Edits to a minibinder against a Mycobacteriales EVE domain-containing protein

The target was an EVE domain-containing protein from Mycobacteriales.

Target sequence: MLTDPDTSLPELRVDQRLFICSGTSWWEALEDIRTPREQQVFQGWDVDRHYRKGDWILTYLSTRPRVFLCWEQATQDATPTGKIWVDHDTSVLFSNLIVVDHIETRTGLTISSKRWFEGTEAQTIRHELTKELGYPRSWHGLDDIAGTGDGSVLNY

Starting binder sequence: MHYELPDMDYFRRQFEKAKKNKKKRKEQLNSLSVILLQNIIFYKVALRKVEEAAAKGGEEYKEMAEKIRKAIEELKKLIDEVYEALK

Predicted complex (target, then binder):
């Protein structure tokens, strides 16, 4: 049995919202990954500062293409300019390559920073991401990531 | 708990192909950097789990942890080369 650390997402309860965050300094993620407990990921990340303790934060990197990075639960209410405090025990770091635009196409939703979702829309996003986490991780070979298989590593 | 190591020969071939792509060099190098980053993230998470298991007395987990550490170093070396080529 292949052990994948990131094959499911925690339950999104009806009283929780899903906030979209973008990472603008992703180089620092490489440095910070070693100590995830109580760690602020990317100071100044762009997210609507109305999330409350217990809400979920879905973060993507502003790379080309945009790719999802992580699914994290807030441990404190947002502050206007402060760090984003998350629970590393419930956090999921996406090990599968998940292109934001593909999820937008499948859900019909605009998934961009400072937006948030609830109810059916949030559950739909969670559902599509869970499907991506359930696929075999063949992207170590890069054959069909973004649908190319040989000459374009991430071309859609 | 057993992890397949990254196919570094494949990534190196993709790097050489991207550097030689006259029309899409920058796009291809950026794409490769994202894939390498996600691999580094995956293996750092895997390493943490294997190290926790090794601390509980599993000698086989110590060997797996060392293999993962080496893979992460190889991935970091390659992503640095990709960033340099993007300059």
């Amino acid at each position: 049995m292949l052990t994948d650390p990131d094959t499911s997402l925690p339950e999104l309860r009806v009283d929780q919202r899903l906030f979209i965050c973008s990472g603008t300094s992703w180089w620092e993620a490489l440095e910070d990954i070693r100590t995830p407990r109580e760690q602020q990921v990317f100071q100044g990340w762009d997210v609507d500062r109305h999330y409350r303790k217990g809400d979920w934060i879905l973060t993507y990197l502003s790379t080309r293409p945009r790719v999802f990075l992580c699914w994290e639960q807030a441990t404190q209410d947002a502050t206007p300019t402060g760090k984003i405090w998350v629970d590393h025990d419930t956090s999921v770091l996406f090990s599968n390559l998940i292109v934001v635009d593909h999820i937008e196409t499948r859900t019909g939703l605009t998934i961009s920073s400072k937006r948030w979702f609830e109810g059916t829309e949030a559950q739909t996003i969670r559902h599509e991401l869970t499907k991506e986490l359930g696929y075999p991780r063949s992207w170590h070979g890069l054959d069909d990531i973004a649908g190319t298989g040989d000459g374009s590593v991430l071309n859609y | 708990m057993h992890y397949e190591l990254p196919d570094m020969d494949y990534f190196r071939r993709q790097f050489e192909k991207a550097k030689k792509n006259k029309k899409k060099r920058k796009e291809q190098l950026n794409s490769l950097s994202v894939i390498l980053l996600q691999n580094i993230i995956f293996y750092k998470v895997a390493l943490r789990k294997v190290e926790e298991a090794a601390a509980k007395g599993g000698e086989e987990y110590k060997e797996m942890a060392e293999k993962i550490r080496k893979a992460i170093e190889e991935l970091k070396k390659l992503i640095d080369e990709v960033y340099e080529a993007l300059k």

All structures and binding outcomes were computed predictions rather than measurements.

1. Together, Y3S, L37M, V45D and K49W hurt predicted binding, so the starting design remained the running best. Binder Y3 had rested against target T3, while binder L37 and V45, on helix 2, met target L30 and L93, respectively. Binder K49 had no stable partner. The variant could not be placed reliably, leaving its contacts unknown, but a charged aspartate beside a leucine was a plausible liability.

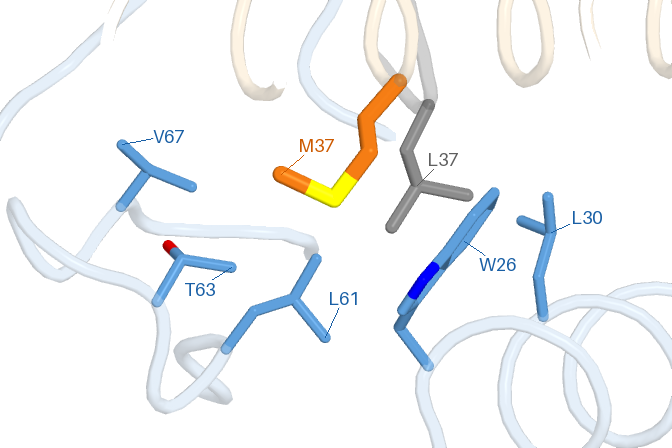
L37M is shown near target W26, L30 and L61, with the old side chain gray, the new one orange and target residues blue. In every panel, a dashed line is a polar contact in that particular model; the text counts only contacts that most of the models share.

2. In the K17R, V34T, N39Q and V45N variant, the modelled association was weaker than in the running best. Binder V34 had contacted target T63 and V67, binder N39 lay against target W139, and binder K17, on helix 1, grazed target D150. No dependable pose emerged. Another polar replacement for binder V45 may have cost nonpolar contact, although no edit was isolated.

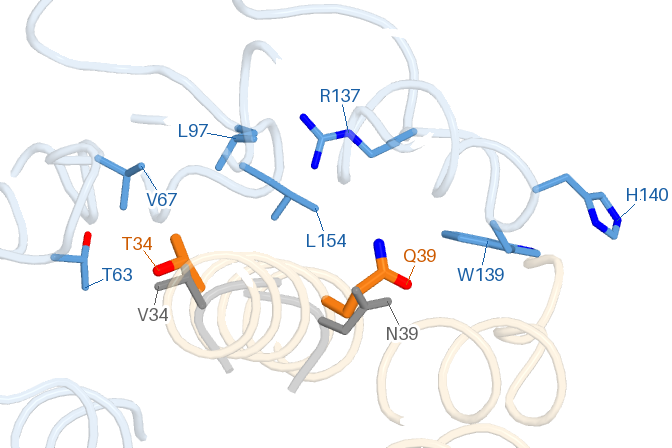
V34T and N39Q are shown with target T63, V67 and W139.

3. With L37R, I40L, F42N and V45G, the complex was predicted to form less readily, and its geometry was uncertain. Binder L37 and I40 had both touched target L30, and binder F42 had lain against target S95 and R137. Adding a charge while removing an aromatic ring and a valine side chain probably eroded the hydrophobic face of helix 2.

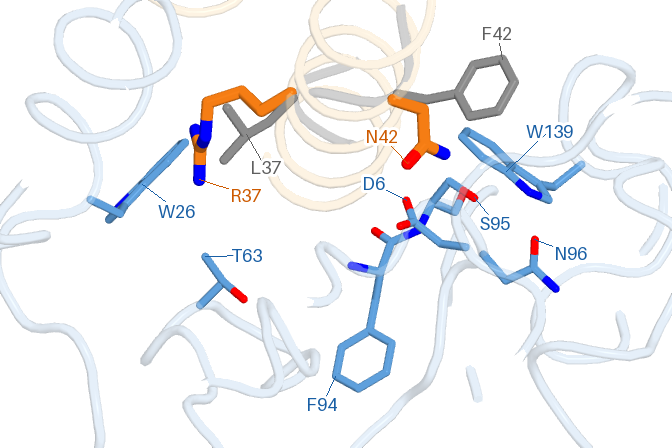
L37R and F42N are shown with target W26, S95 and W139, with the variant superimposed on the earlier design's pose.

4. With N30Q and I41F, the binder was expected to bind less avidly. Binder N30 had only brushed target R64, whereas binder I41 sat among target I33, L69 and L93. A phenyl ring may have been too bulky for that aliphatic cluster, but there was no trustworthy pose to confirm this.

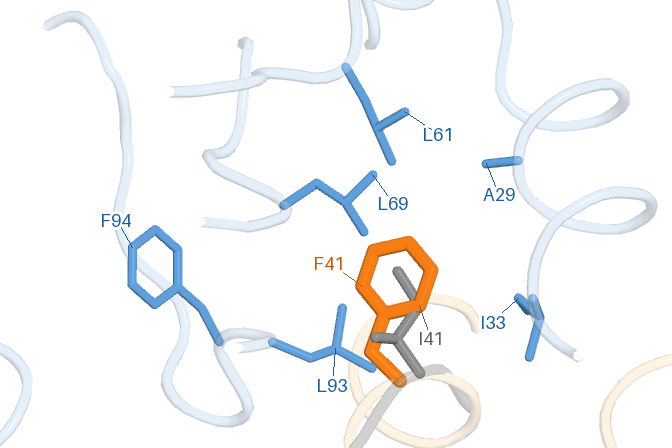
I41F is shown with target I33, L69 and L93.

5. Once K17R and N39L were introduced, the design became a weaker binder in the prediction, with no well-defined placement. The first edit kept the positive charge at a marginal contact, while the second removed a polar amide beside target W139. The lost hydrogen-bonding capacity seemed the likelier cause, though the edits were not separated.

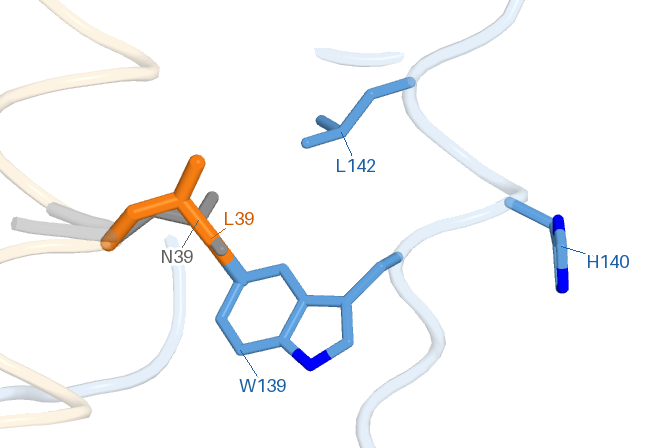
N39L is shown with target W139, H140 and L142.

6. The V34T and N39L edits decreased the binder's computed affinity. They put a hydroxyl where valine had met target T63 and V67, and again removed the amide beside target W139. The new contacts could not be resolved. Every variant so far that replaced binder N39 had fared worse, suggesting a role for the asparagine without proving one.

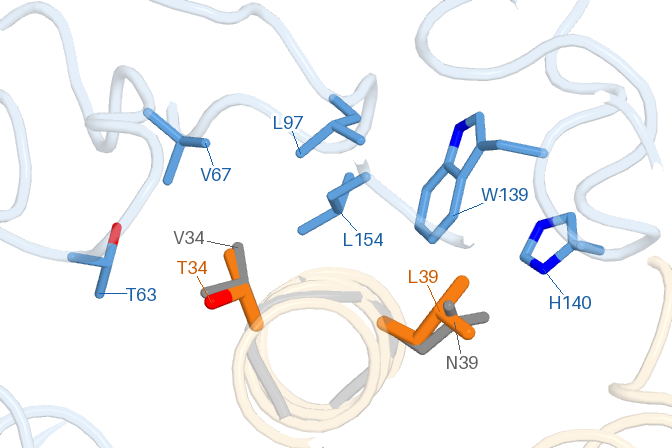
V34T and N39L are shown with target T63, V67 and W139, with the variant overlaid on the earlier design's pose.

7. The Q14E and K76Y edits greatly helped predicted binding and were carried forward. On helix 1, binder Q14 had skimmed target L142, and the glutamate now rested against it. On helix 3, binder K76 had lacked a regular partner, whereas the tyrosine met target L30 and R34, surfaces well suited to an aromatic ring. The pose shifted: binder D7 and Y10 gained contact with target W139, and binder S33 hydrogen-bonded to target W26. Binder Y10 and I40 lost their packing against target L142 and L30, respectively. Neither edit could be credited alone.

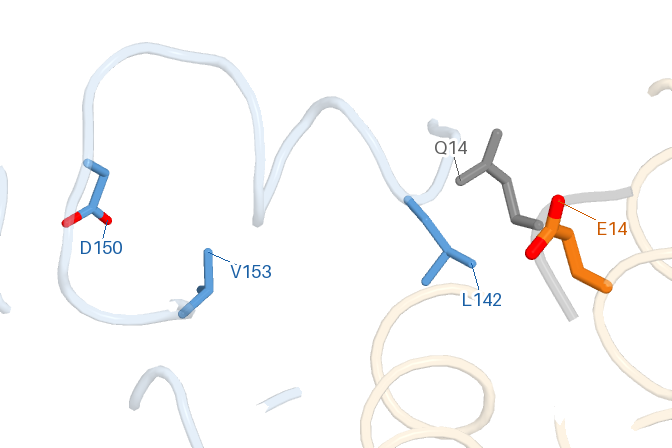
Q14E is shown with target L142, D150 and V153.

8. In the K17R, V34T, F42S and Y61D variant, the modelled association was stronger than in the running best, and all four edits were kept. Binder F42 had by now only grazed target L2, S95 and R137; the serine hydrogen-bonded to the backbone of target S95. Binder T34 retained the valine's partners, and binder positions 17 and 61 still made no lasting contact. Exchanging a loosely placed ring for a directional bond may have helped, although binder Q38 lost its bonds to the backbone of target S95 and N96.

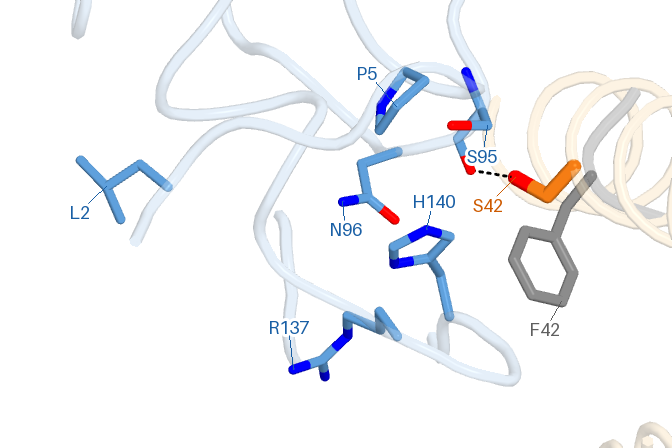
F42S is shown with target L2, S95, N96 and R137.

9. After S33G, the complex was predicted to form far more readily, and this variant became the running best. Binder S33, on helix 2, had both packed against and hydrogen-bonded to target W26, which glycine scarcely touched. However, binder I35 gained target L97, binder L37 gained target L61, and binder T34 exchanged target T63 for P65. Removing the side chain apparently let the helix seat better, outweighing the lost bond and glycine's usual cost to helix stability.

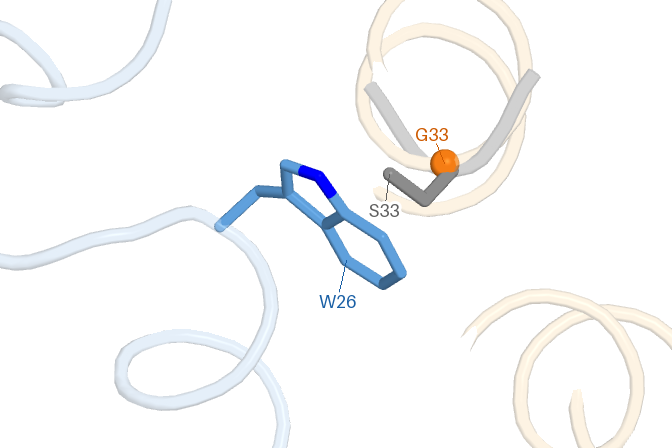
S33G is shown with target W26.

10. With L5K, F11I, Q38I and N39L, the binder was expected to bind far less avidly. Binder F11 and, faintly, L5 had touched target W139; neither replacement did so consistently. Binder Q38 and N39 had hydrogen-bonded to the backbone of target F94 and H140, respectively. Their aliphatic replacements still packed against the target but could not make those bonds, a likely part of the cost. The pose moved, and binder Y10 lost its bond to the backbone of target L142. A new salt bridge from binder E27 to target R64 did not compensate.

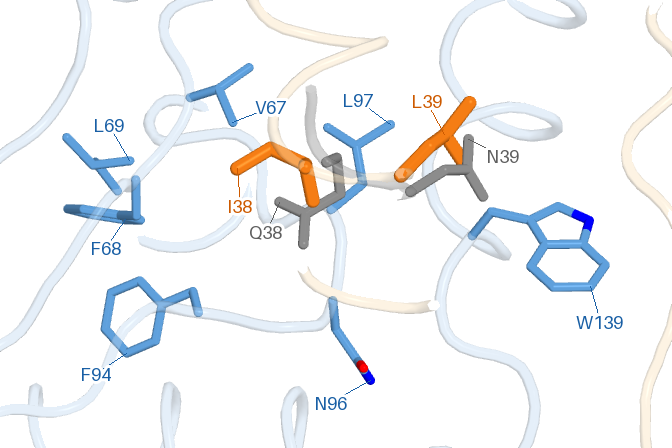
Q38I and N39L are shown with target F94, N96, L97 and W139.

11. Once R48H and Y83N were introduced, the design became a much weaker predicted binder. Binder Y83, on helix 3, had lain against target W26 and W27, which the small, polar asparagine hardly reached. Binder position 48 went from no stable contact to a glancing one with target D4, and the pose shifted. Lost aromatic packing was the more plausible explanation.

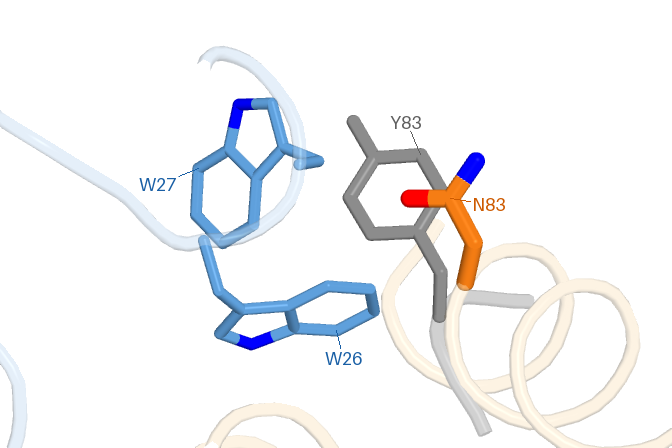
Y83N is shown with target W26 and W27.

12. The E4A edit did not appreciably alter computed affinity and was not retained. Binder E4, in the N-terminal loop, had hydrogen-bonded to target S138 and packed against target S138 and W139. Alanine kept none of this, suggesting that these loop contacts contributed little on balance.

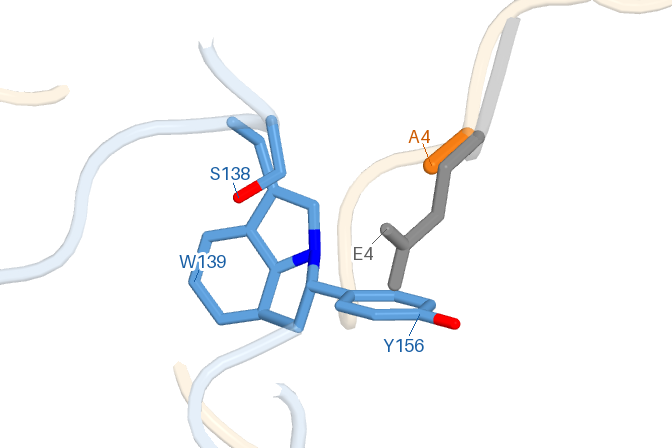
E4A is shown with target S138, W139 and Y156.

13. Combined, E4D, I35H, Y76F and I79V severely hurt predicted binding. Binder I35 had nestled among target L97, H140, G141, L142 and I145; the more polar histidine kept target L97 and I145 and added V153. Shortening binder I79 lost target W26, while binder F76 preserved the tyrosine's partners and binder D4 found none. In the altered pose, binder P6, D7 and Y10 left target W139. Poorer hydrophobic fit at binder positions 35 and 79 may have been responsible.

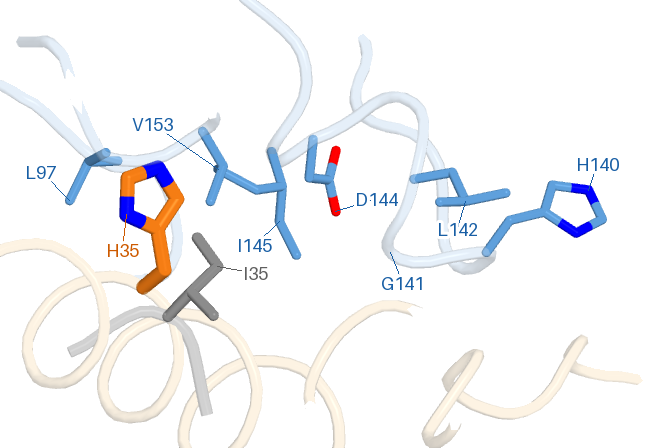
I35H is shown with target L97, L142, I145 and V153.

14. In the Y10L variant, the modelled association was far weaker than in the running best. Binder Y10, on helix 1, had contacted target W139 and G141 and hydrogen-bonded to the backbone of target L142. Leucine retained only target W139. This single edit suggested that hydrophobicity alone could not replace tyrosine's reach and hydroxyl.

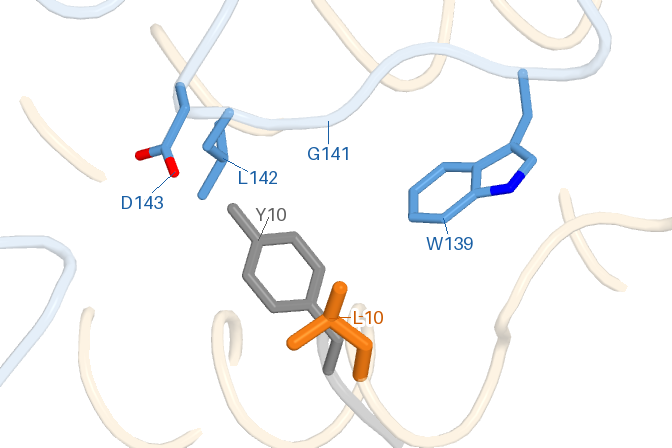
Y10L is shown with target W139, G141 and L142.

15. With I35R and S42T, the complex was predicted to form much less readily. The arginine merely brushed target S95 and L97, and the threonine traded the serine's backbone bond for contact with target L142 and I145. The binder moved, and its N-terminal loop lost its packing against target W139. A long, charged side chain probably suited the isoleucine's largely nonpolar site poorly, although S42T may have contributed.

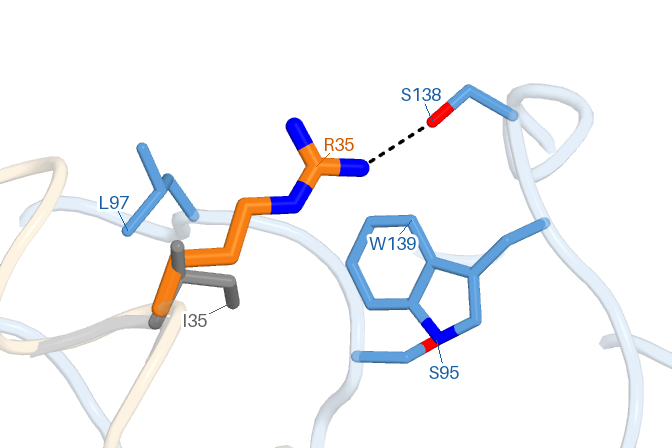
I35R is shown with target S95, L97 and W139, with the old binder superimposed on the new pose.

16. With G33A and L37I, the binder was expected to bind much less avidly. Alanine restored packing against target W26. Binder L37 had reached target W26, L30, I33 and L61, but isoleucine kept only the tryptophan. The added methyl may have held the helix away, or the β-branched isoleucine may have fitted poorly; the trial could not distinguish these causes.

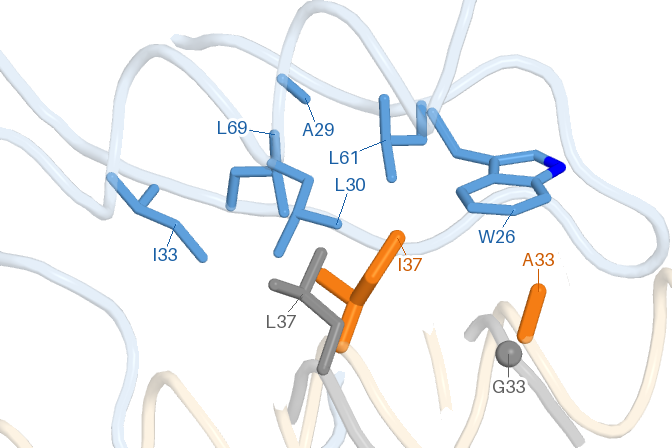
L37I and G33A are shown with target W26, L30, I33 and L61.

17. Once T34K was introduced, the design became a far weaker binder in the prediction. Binder T34 had sat against target P65 and V67. Lysine touched target W26, T63 and V67 and hydrogen-bonded to the backbone of target T63, R64 and P65. Yet the pose shifted, and binder E4, P6 and D7 lost their packing against target W139. Accommodating the long side chain seemingly cost more across the interface than it gained locally.

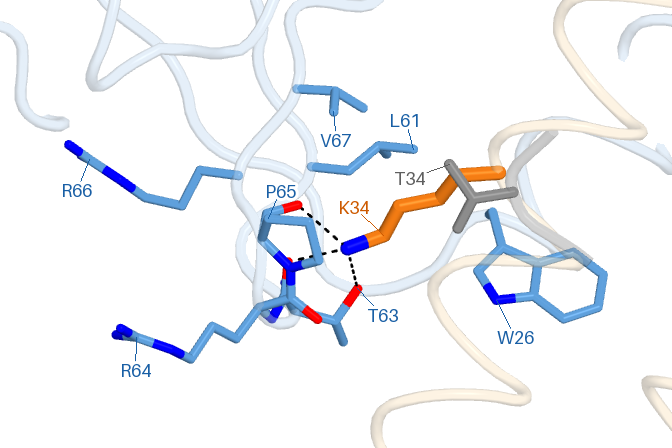
T34K is shown with target W26, T63, R64, P65 and V67.

The best design overall came from trial 9 and was predicted to bind far better than the start, with a confidently modelled interface. It carried Q14E, K17R, S33G, V34T, F42S, Y61D and K76Y.

Final binder sequence: MHYELPDMDYFRREFERAKKNKKKRKEQLNSLGTILLQNIISYKVALRKVEEAAAKGGEEDKEMAEKIRKAIEELYKLIDEVYEALK

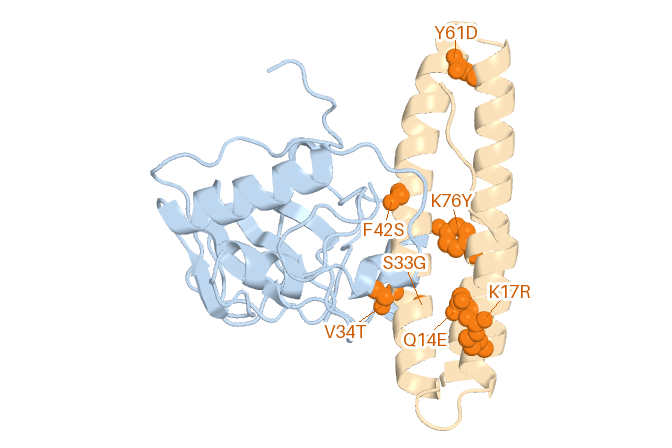
The final complex is shown with the target pale blue, the binder pale orange and side chains that differ from the start as orange spheres.

The predictions favored a binder whose helix 2 carried well-fitted aliphatic side chains: I35 against target L97, L142 and I145, L37 against target W26, L30, I33 and L61, and I41 against target I33 and L93. They favored glycine at binder position 33 and a compact residue at 34. Polar binder Q38, N39 and S42 bonded to the target backbone. Aromatic residues flanked this helix, with binder Y10 at the target's W139–L142 segment, binder Y76 on target L30 and R34, and binder Y83, alongside I79, at target W26. Single edits supported the preferences at binder positions 10, 33 and 34 and suggested that binder E4 was dispensable; the rest were inferred from combined edits. The predictions disfavored charged or polar replacements at binder positions 35, 37 and 45, aliphatic replacements at 38 and 39, smaller residues at 10 and 83, and lysine at 34, whose extra contacts came with a displaced pose.